How does a binder grip a surface where acidic side chains sit among aromatic rings, nonpolar patches and loop backbone? The nonpolar parts favor burial, while each polar group that loses water needs a new partner. That is the problem at this site on a protease inhibitor from Marfavirus.

Target sequence: MSVTGKTFKLTDEKFKEYLGRYSTIAEVFVECNPTNLPFKVLACDEGGNILAIEIPGGKVLRADEDELSEYWCIFLDTAYNRDMPGFHLVEADPVVAPSEEETGYYVLTVNKDSKAILGPLTSKDAYEFAERQALNAVPEVVVQVLKIEATASVEVKFK

Starting nanobody: QVQLQESGGGLVQAGGSLRLSCAASGRIDSDILMGWFRQAPGKEREFVAAILLGSGNTYDADSVKGRFAISRDNAKNTVYLQMNSLKPEDTAVYYCAALEEGLYKPTVEHFDYWGQGTQVTVSS

Predicted complex (target, then binder):
Amino acid sequence: MSVTGKTFKLTDEKFKEYLGRYSTIAEVFVECNPTNLPFKVLACDEGGNILAIEIPGGKVLRADEDELSEYWCIFLDTAYNRDMPGFHLVEADPVVAPSEEETGYYVLTVNKDSKAILGPLTSKDAYEFAERQALNAVPEVVVQVLKIEATASVEVKFK
Amino acid sequence: QVQLQESGGGLVQAGGSLRLSCAASGRIDSDILMGWFRQAPGKEREFVAAILLGSGNTYDADSVKGRFAISRDNAKNTVYLQMNSLKPEDTAVYYCAALEEGLYKPTVEHFDYWGQGTQVTVSS
Repeated sequence: MSVTGKTFKLTDEKFKEYLGRYSTIAEVFVECNPTNLPFKVLACDEGGNILAIEIPGGKVLRADEDELSEYWCIFLDTAYNRDMPGFHLVEADPVVAPSEEETGYYVLTVNKDSKAILGPLTSKDAYEFAERQALNAVPEVVVQVLKIEATASVEVKFK
Repeated sequence: QVQLQESGGGLVQAGGSLRLSCAASGRIDSDILMGWFRQAPGKEREFVAAILLGSGNTYDADSVKGRFAISRDNAKNTVYLQMNSLKPEDTAVYYCAALEEGLYKPTVEHFDYWGQGTQVTVSS
């Protein structure tokens, strides 16, 4: 059965590997999706290999196009089969696309020696900033987008 | 490192059948794409068929679709090409090849490992 229309994300382990950018597909994926957001499958071949995906925000990656011109697919069908050694895609819930109009978002960056918070921002600006931070960060750095839902203050608490 | 050894080539009359074998040794990953290319005299090496060892998914060139079938025996690390309804234009040296990153298009430039080739000759 085709997985077209389903939403997946890379496992944390595979995404960490992708951050090393040792292949063109890893480099392109990380550049377009630096926080490993769930993506939607747009197309598959007859064997179930994934040919195209849409990342939240509307970015589309397609095999056989642009930087991916040497690839016939983006992910093999084995990628989403839990019983296969090549398993690295887990089904996930869709994420609401970033919005330019809604504010109240903050970006929290935490590393060994410091923490920083930026905001309030629109969803679009918060995710764009978080993407840039993640692209420039070492793996130990945590970058999060936070939404204030009520009268709560934004504060990072340590145990 | 993967080493590939073809067998099963030979001379056959048009309309006949042959089965090629490719035995693989060394480190074999389940995501490896194994397949067959062929090169006729004076022509470039062209894709024939491939199989993804993990899933068993198969891919055929249009020129052989319906006539050739690729299959695998993972217990023996062997891939087979069953060639039926052979035509004189199928005459070529057939090469087994393996591609470690099966996401790449099955072009000559992308395949990592090659066998030495086996001659198939189809007489009219």

Residues are numbered sequentially along each chain, not by an antibody scheme. Nothing here is measured: all structures and outcomes are computed predictions.

Problem: True or false: L103F with Y104I, in the binder's CDR3 loop, strengthens binding.

Solution: False; predicted binding gets weaker. Originally, L103 rests against target Y71, C73, F75 and L76, while Y104 hydrogen-bonds to target Y71. Isoleucine cannot make that side-chain bond, but the variant has no reliable pose to interpret. The starting design remains the current lead.

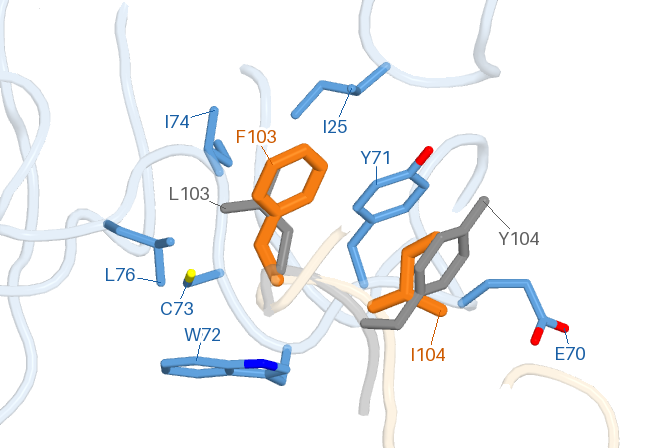
L103F and Y104I near target Y71, W72 and L76, with old side chains gray, new ones orange and target residues blue. In every panel, a dashed line is a polar contact in that particular model; only those that persist from model to model count as bonds in the text.

Problem: Is binding diminished in the Y59R, K105R variant?

Solution: Yes, it is predicted to be. In CDR2, R59 loses the tyrosine's hydrogen bond to target N49. In CDR3, R105 keeps its bonds to the target backbone but loses the salt bridge to target D64, suggesting that positive charge alone is not enough.

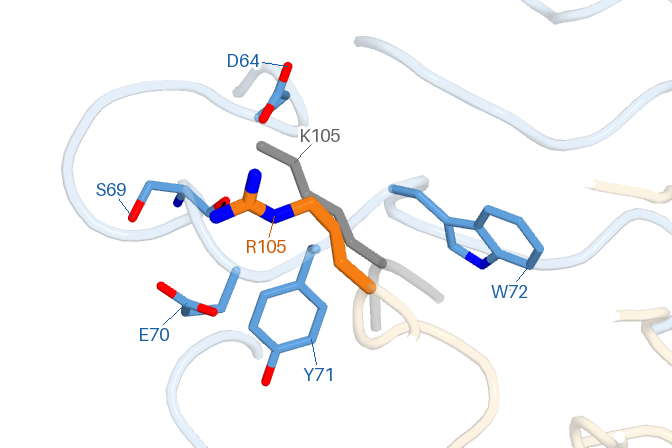
K105R beside target D64, S69 and E70.

Problem: Is L52V with L103M something I'd regret ordering?

Solution: Not really; predicted binding is about unchanged. V52 in CDR2 still touches target L76, and M103 keeps most of leucine's contacts, as suits a swap between nonpolar residues. Elsewhere, hydrogen bonds appear and some packing disappears. Neither substitution is kept.

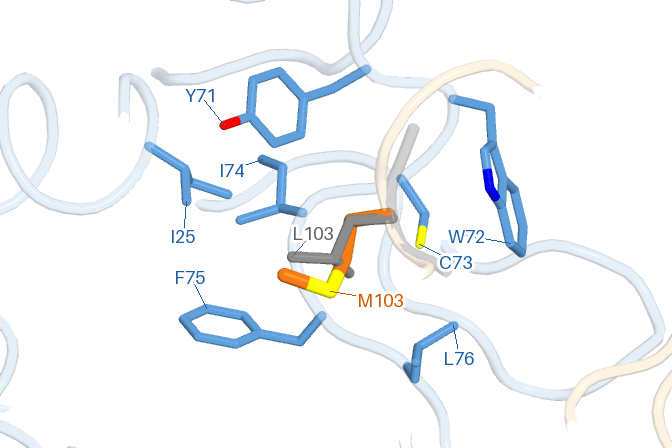
L103M among target Y71, C73, F75 and L76.

Problem: Would D31F with H110N hurt how this binder sticks?

Solution: Yes, it's predicted to hurt. D31 in CDR1 hydrogen-bonds to target T78 and touches target L76, whereas phenylalanine finds no lasting partner. In CDR3, N110 only grazes target E70, losing histidine's hydrogen bond.

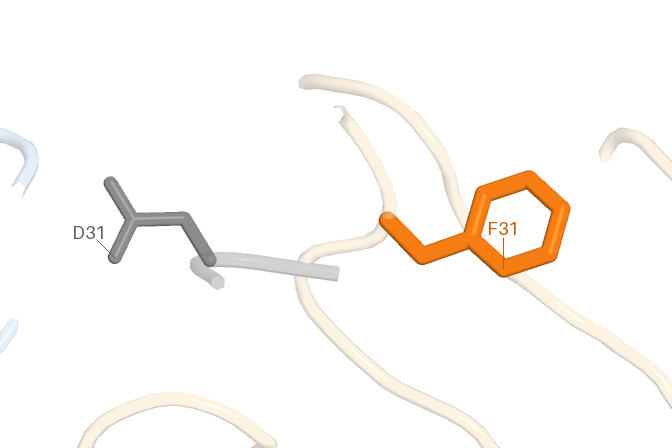
D31F, with the old binder laid onto the new pose.

Problem: True or false: combining G54A, L103N and Y104L strengthens binding.

Solution: True; predicted binding improves greatly, and this design becomes the current lead. A54 in CDR2 gains contact with target P85. N103 still lies against target Y71 and C73 and adds a hydrogen bond to the backbone of target I74, plausibly satisfying a group that leucine cannot. L104 keeps tyrosine's packing but not its hydrogen bond to target Y71, which now bonds to binder E101. The credit cannot be divided among the substitutions.

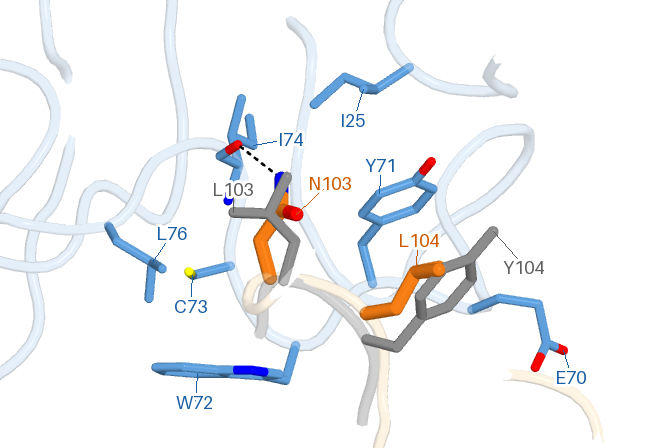
L103N and Y104L beside target E70, Y71, C73 and I74.

Problem: Is binding diminished in the D31I, G102V variant?

Solution: Yes, sharply, according to the prediction. In the current lead, D31 hydrogen-bonds to target T78, and the backbone of G102 in CDR3 bonds to target W72. Isoleucine removes a polar group and valine may distort the loop, but no dependable pose emerges to check either idea.

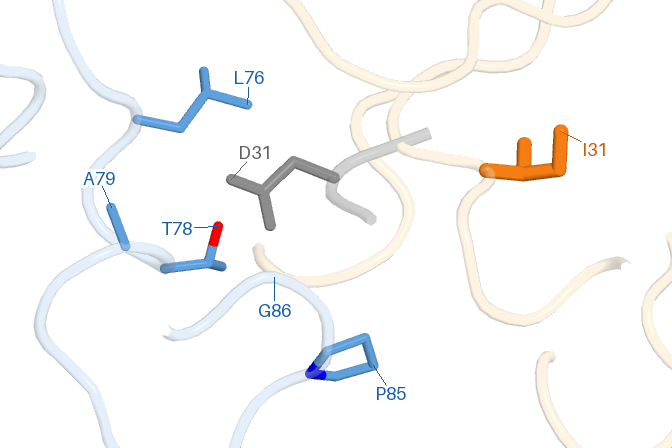
D31I laid onto the earlier design's pose, near target L76, T78 and P85.

Problem: Would I regret ordering D29G, G102K and N103A together?

Solution: Probably; modelled binding gets much worse. A103 loses the hydrogen bond to the backbone of target I74, a plausible cost. K102 keeps the backbone bond to target W72 but brings a charged residue against nonpolar target L76. Binder position 29, in CDR1, has little contact either way.

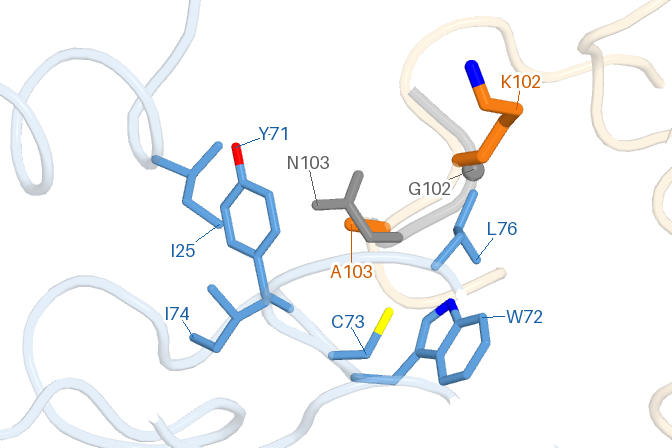
N103A and G102K near target W72, I74 and L76.

Problem: Would D31N with G102P hurt how this binder sticks?

Solution: No, it is expected to help, and both substitutions join the current lead. P102 preserves the backbone bond to target W72 and lays its nonpolar ring against target L76. Lysine reaches that residue too, so proline's advantage may lie in being rigid and uncharged. N31 gives up target T78 for contact with target G86.

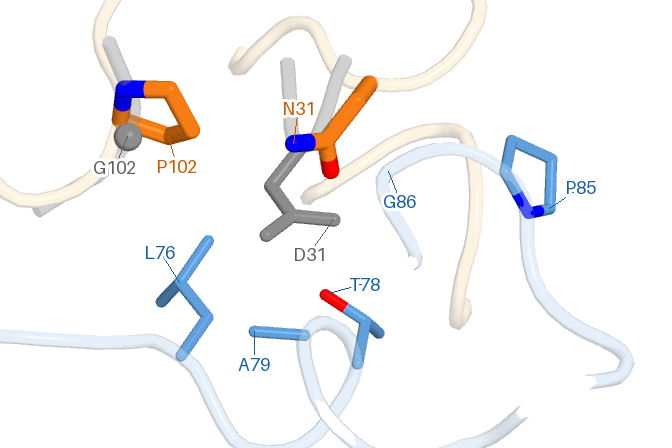
D31N and G102P near target L76, T78 and G86.

Problem: True or false: S30I with L33A, both in CDR1, strengthens binding.

Solution: True, computed binding improves, making this the current lead. I30 meets target P85 as serine does, but offers its ring more nonpolar surface. Binder N31 also gains a hydrogen bond to the backbone of target G86. Neither L33 nor A33 holds a steady contact, so any effect there is probably indirect.

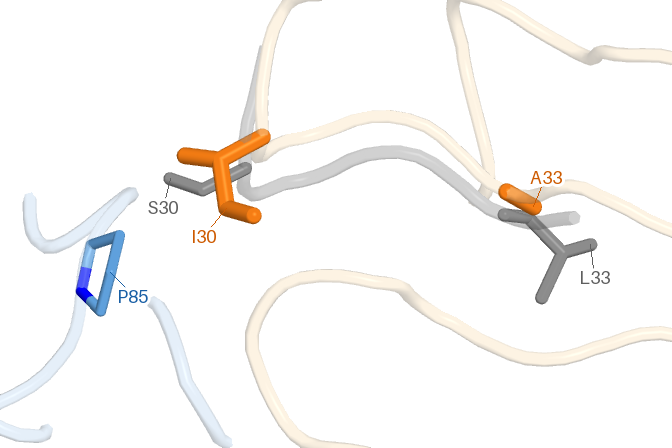
S30I and L33A, shown with target P85.

Problem: Is binding diminished in the I30L, L52P, K105P variant?

Solution: Yes, predicted binding falls steeply, and the binder cannot be placed with confidence. In the current lead, I30 and L52 touch target P85 and L76, respectively. K105 pairs with target D64 and bonds to the backbone of target S69 and E70. Proline has neither a charge nor a backbone NH, making K105P a likely contributor.

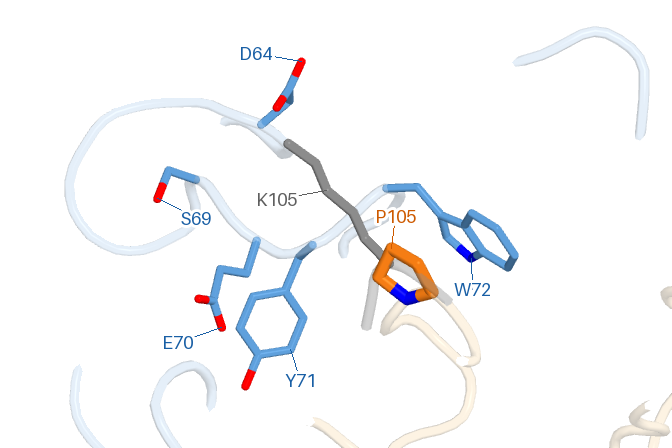
K105P beside target D64, S69 and E70.

Problem: Is a design with N31D, L104Y and K105G one I'd regret ordering?

Solution: Probably; expected binding is far worse, with no trustworthy pose. D31 and Y104 restore starting residues at positions that contact target G86 and Y71, respectively. Both are compatible with the starting pose, so suspicion falls on G105, which has no side chain to reach target D64.

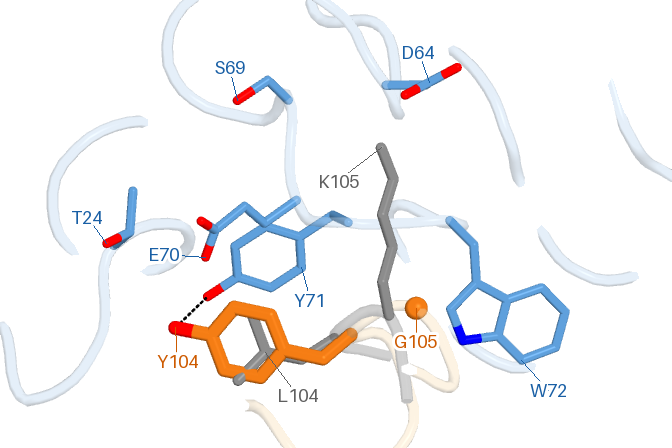
K105G and L104Y near target D64, E70 and Y71.

Problem: Would E101N with L104K, both in CDR3, hurt how this binder sticks?

Solution: Yes, it's predicted to hurt badly. The shorter N101 loses glutamate's hydrogen bond to target Y71 and hardly reaches that residue. K104 loses contact with target E70 and forms no salt bridge, despite their opposite charges.

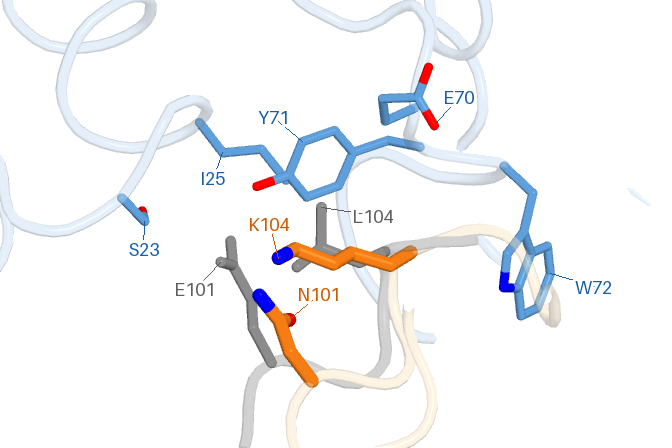
L104K and E101N near target E70, Y71 and W72.

Problem: True or false: combining I30T, N57S and L104F strengthens binding.

Solution: False; modelled binding weakens. The smaller, more polar T30 only brushes target P85, and S57 in CDR2 loses a marginal contact with target D77. F104 keeps leucine's contacts, but binder N31 and N103 each lose a hydrogen bond, to target G86 and W72, respectively.

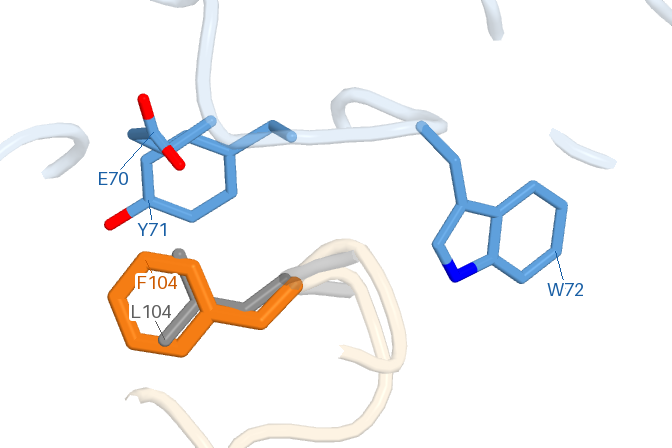
L104F beside target E70, Y71 and W72.

Problem: Is binding diminished in the A54T, L104I variant?

Solution: Yes, greatly diminished in the prediction. T54 still meets target P85, and I104 still lies against target E70 and Y71, but its backbone bond to target W72 is gone. Both new side chains branch close to the backbone and may strain their loops, though the contacts only partly explain so large a drop.

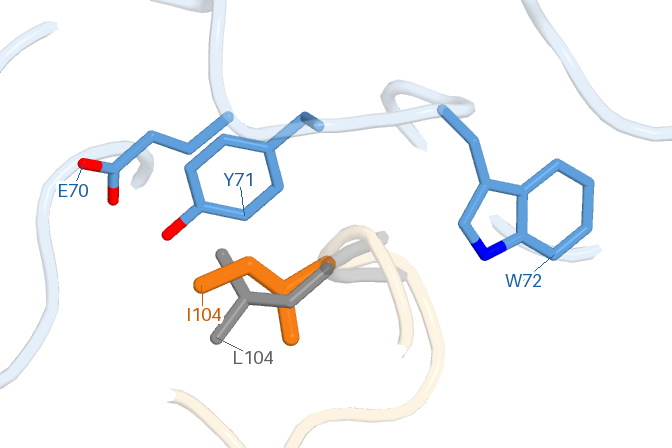
L104I beside target E70, Y71 and W72.

Problem: Would I regret ordering A54W with E101S?

Solution: Probably; predicted binding gets worse. Bulky W54 trades target P85 for target L76, T78 and M84, while binder L52 loses its hold on target L76. S101 no longer reaches target Y71, and binder N103 and L104 each lose a backbone bond to target W72. The new packing apparently cannot repay these losses.

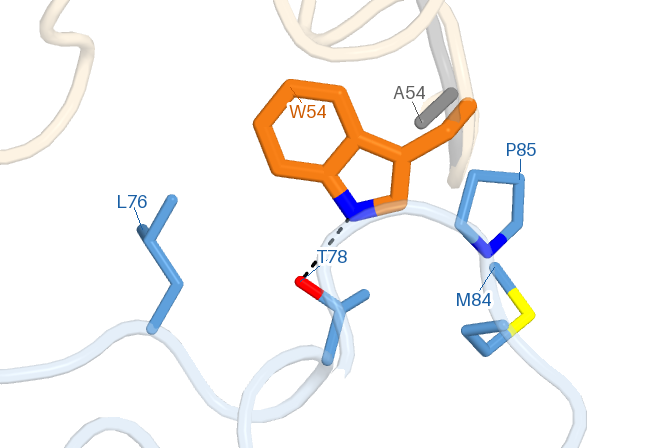
A54W among target L76, T78, M84 and P85.

The best design overall carries S30I, D31N, L33A, G54A, G102P, L103N and Y104L. It has a confidently modelled interface and is predicted to bind far better than the start.

Final sequence: QVQLQESGGGLVQAGGSLRLSCAASGRIDINIAMGWFRQAPGKEREFVAAILLASGNTYDADSVKGRFAISRDNAKNTVYLQMNSLKPEDTAVYYCAALEEPNLKPTVEHFDYWGQGTQVTVSS

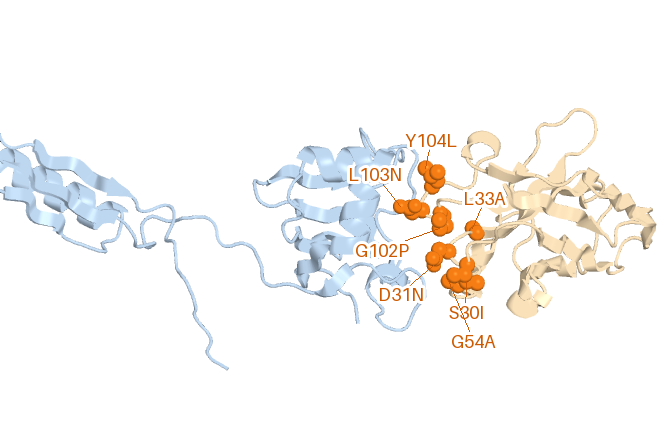
The final complex, with the target pale blue, the binder pale orange and side chains that differ from the start as orange spheres.

What does this target want from a binder? Because the substitutions come in groups, preferences at single positions are inferences. The predictions favor a CDR3 whose backbone hydrogen-bonds to target E70 and W72. Along that loop, they favor glutamate at 101 for target Y71, proline at 102 against target L76, asparagine at 103 for the backbone of target I74, and leucine at 104 against target E70 and Y71. Binder K105 and H110 answer the target's acidic D64 and E70.

Around target P85, the predictions favor nonpolar I30 and small A54 on the binder, with N31 bonding to the backbone of target G86. Binder L52 and Y59 cover target L76 and W72. The predictions disfavor designs that replace K105, shorten E101, put large nonpolar groups at 31, enlarge A54 or exchange L104, even for its isomer isoleucine.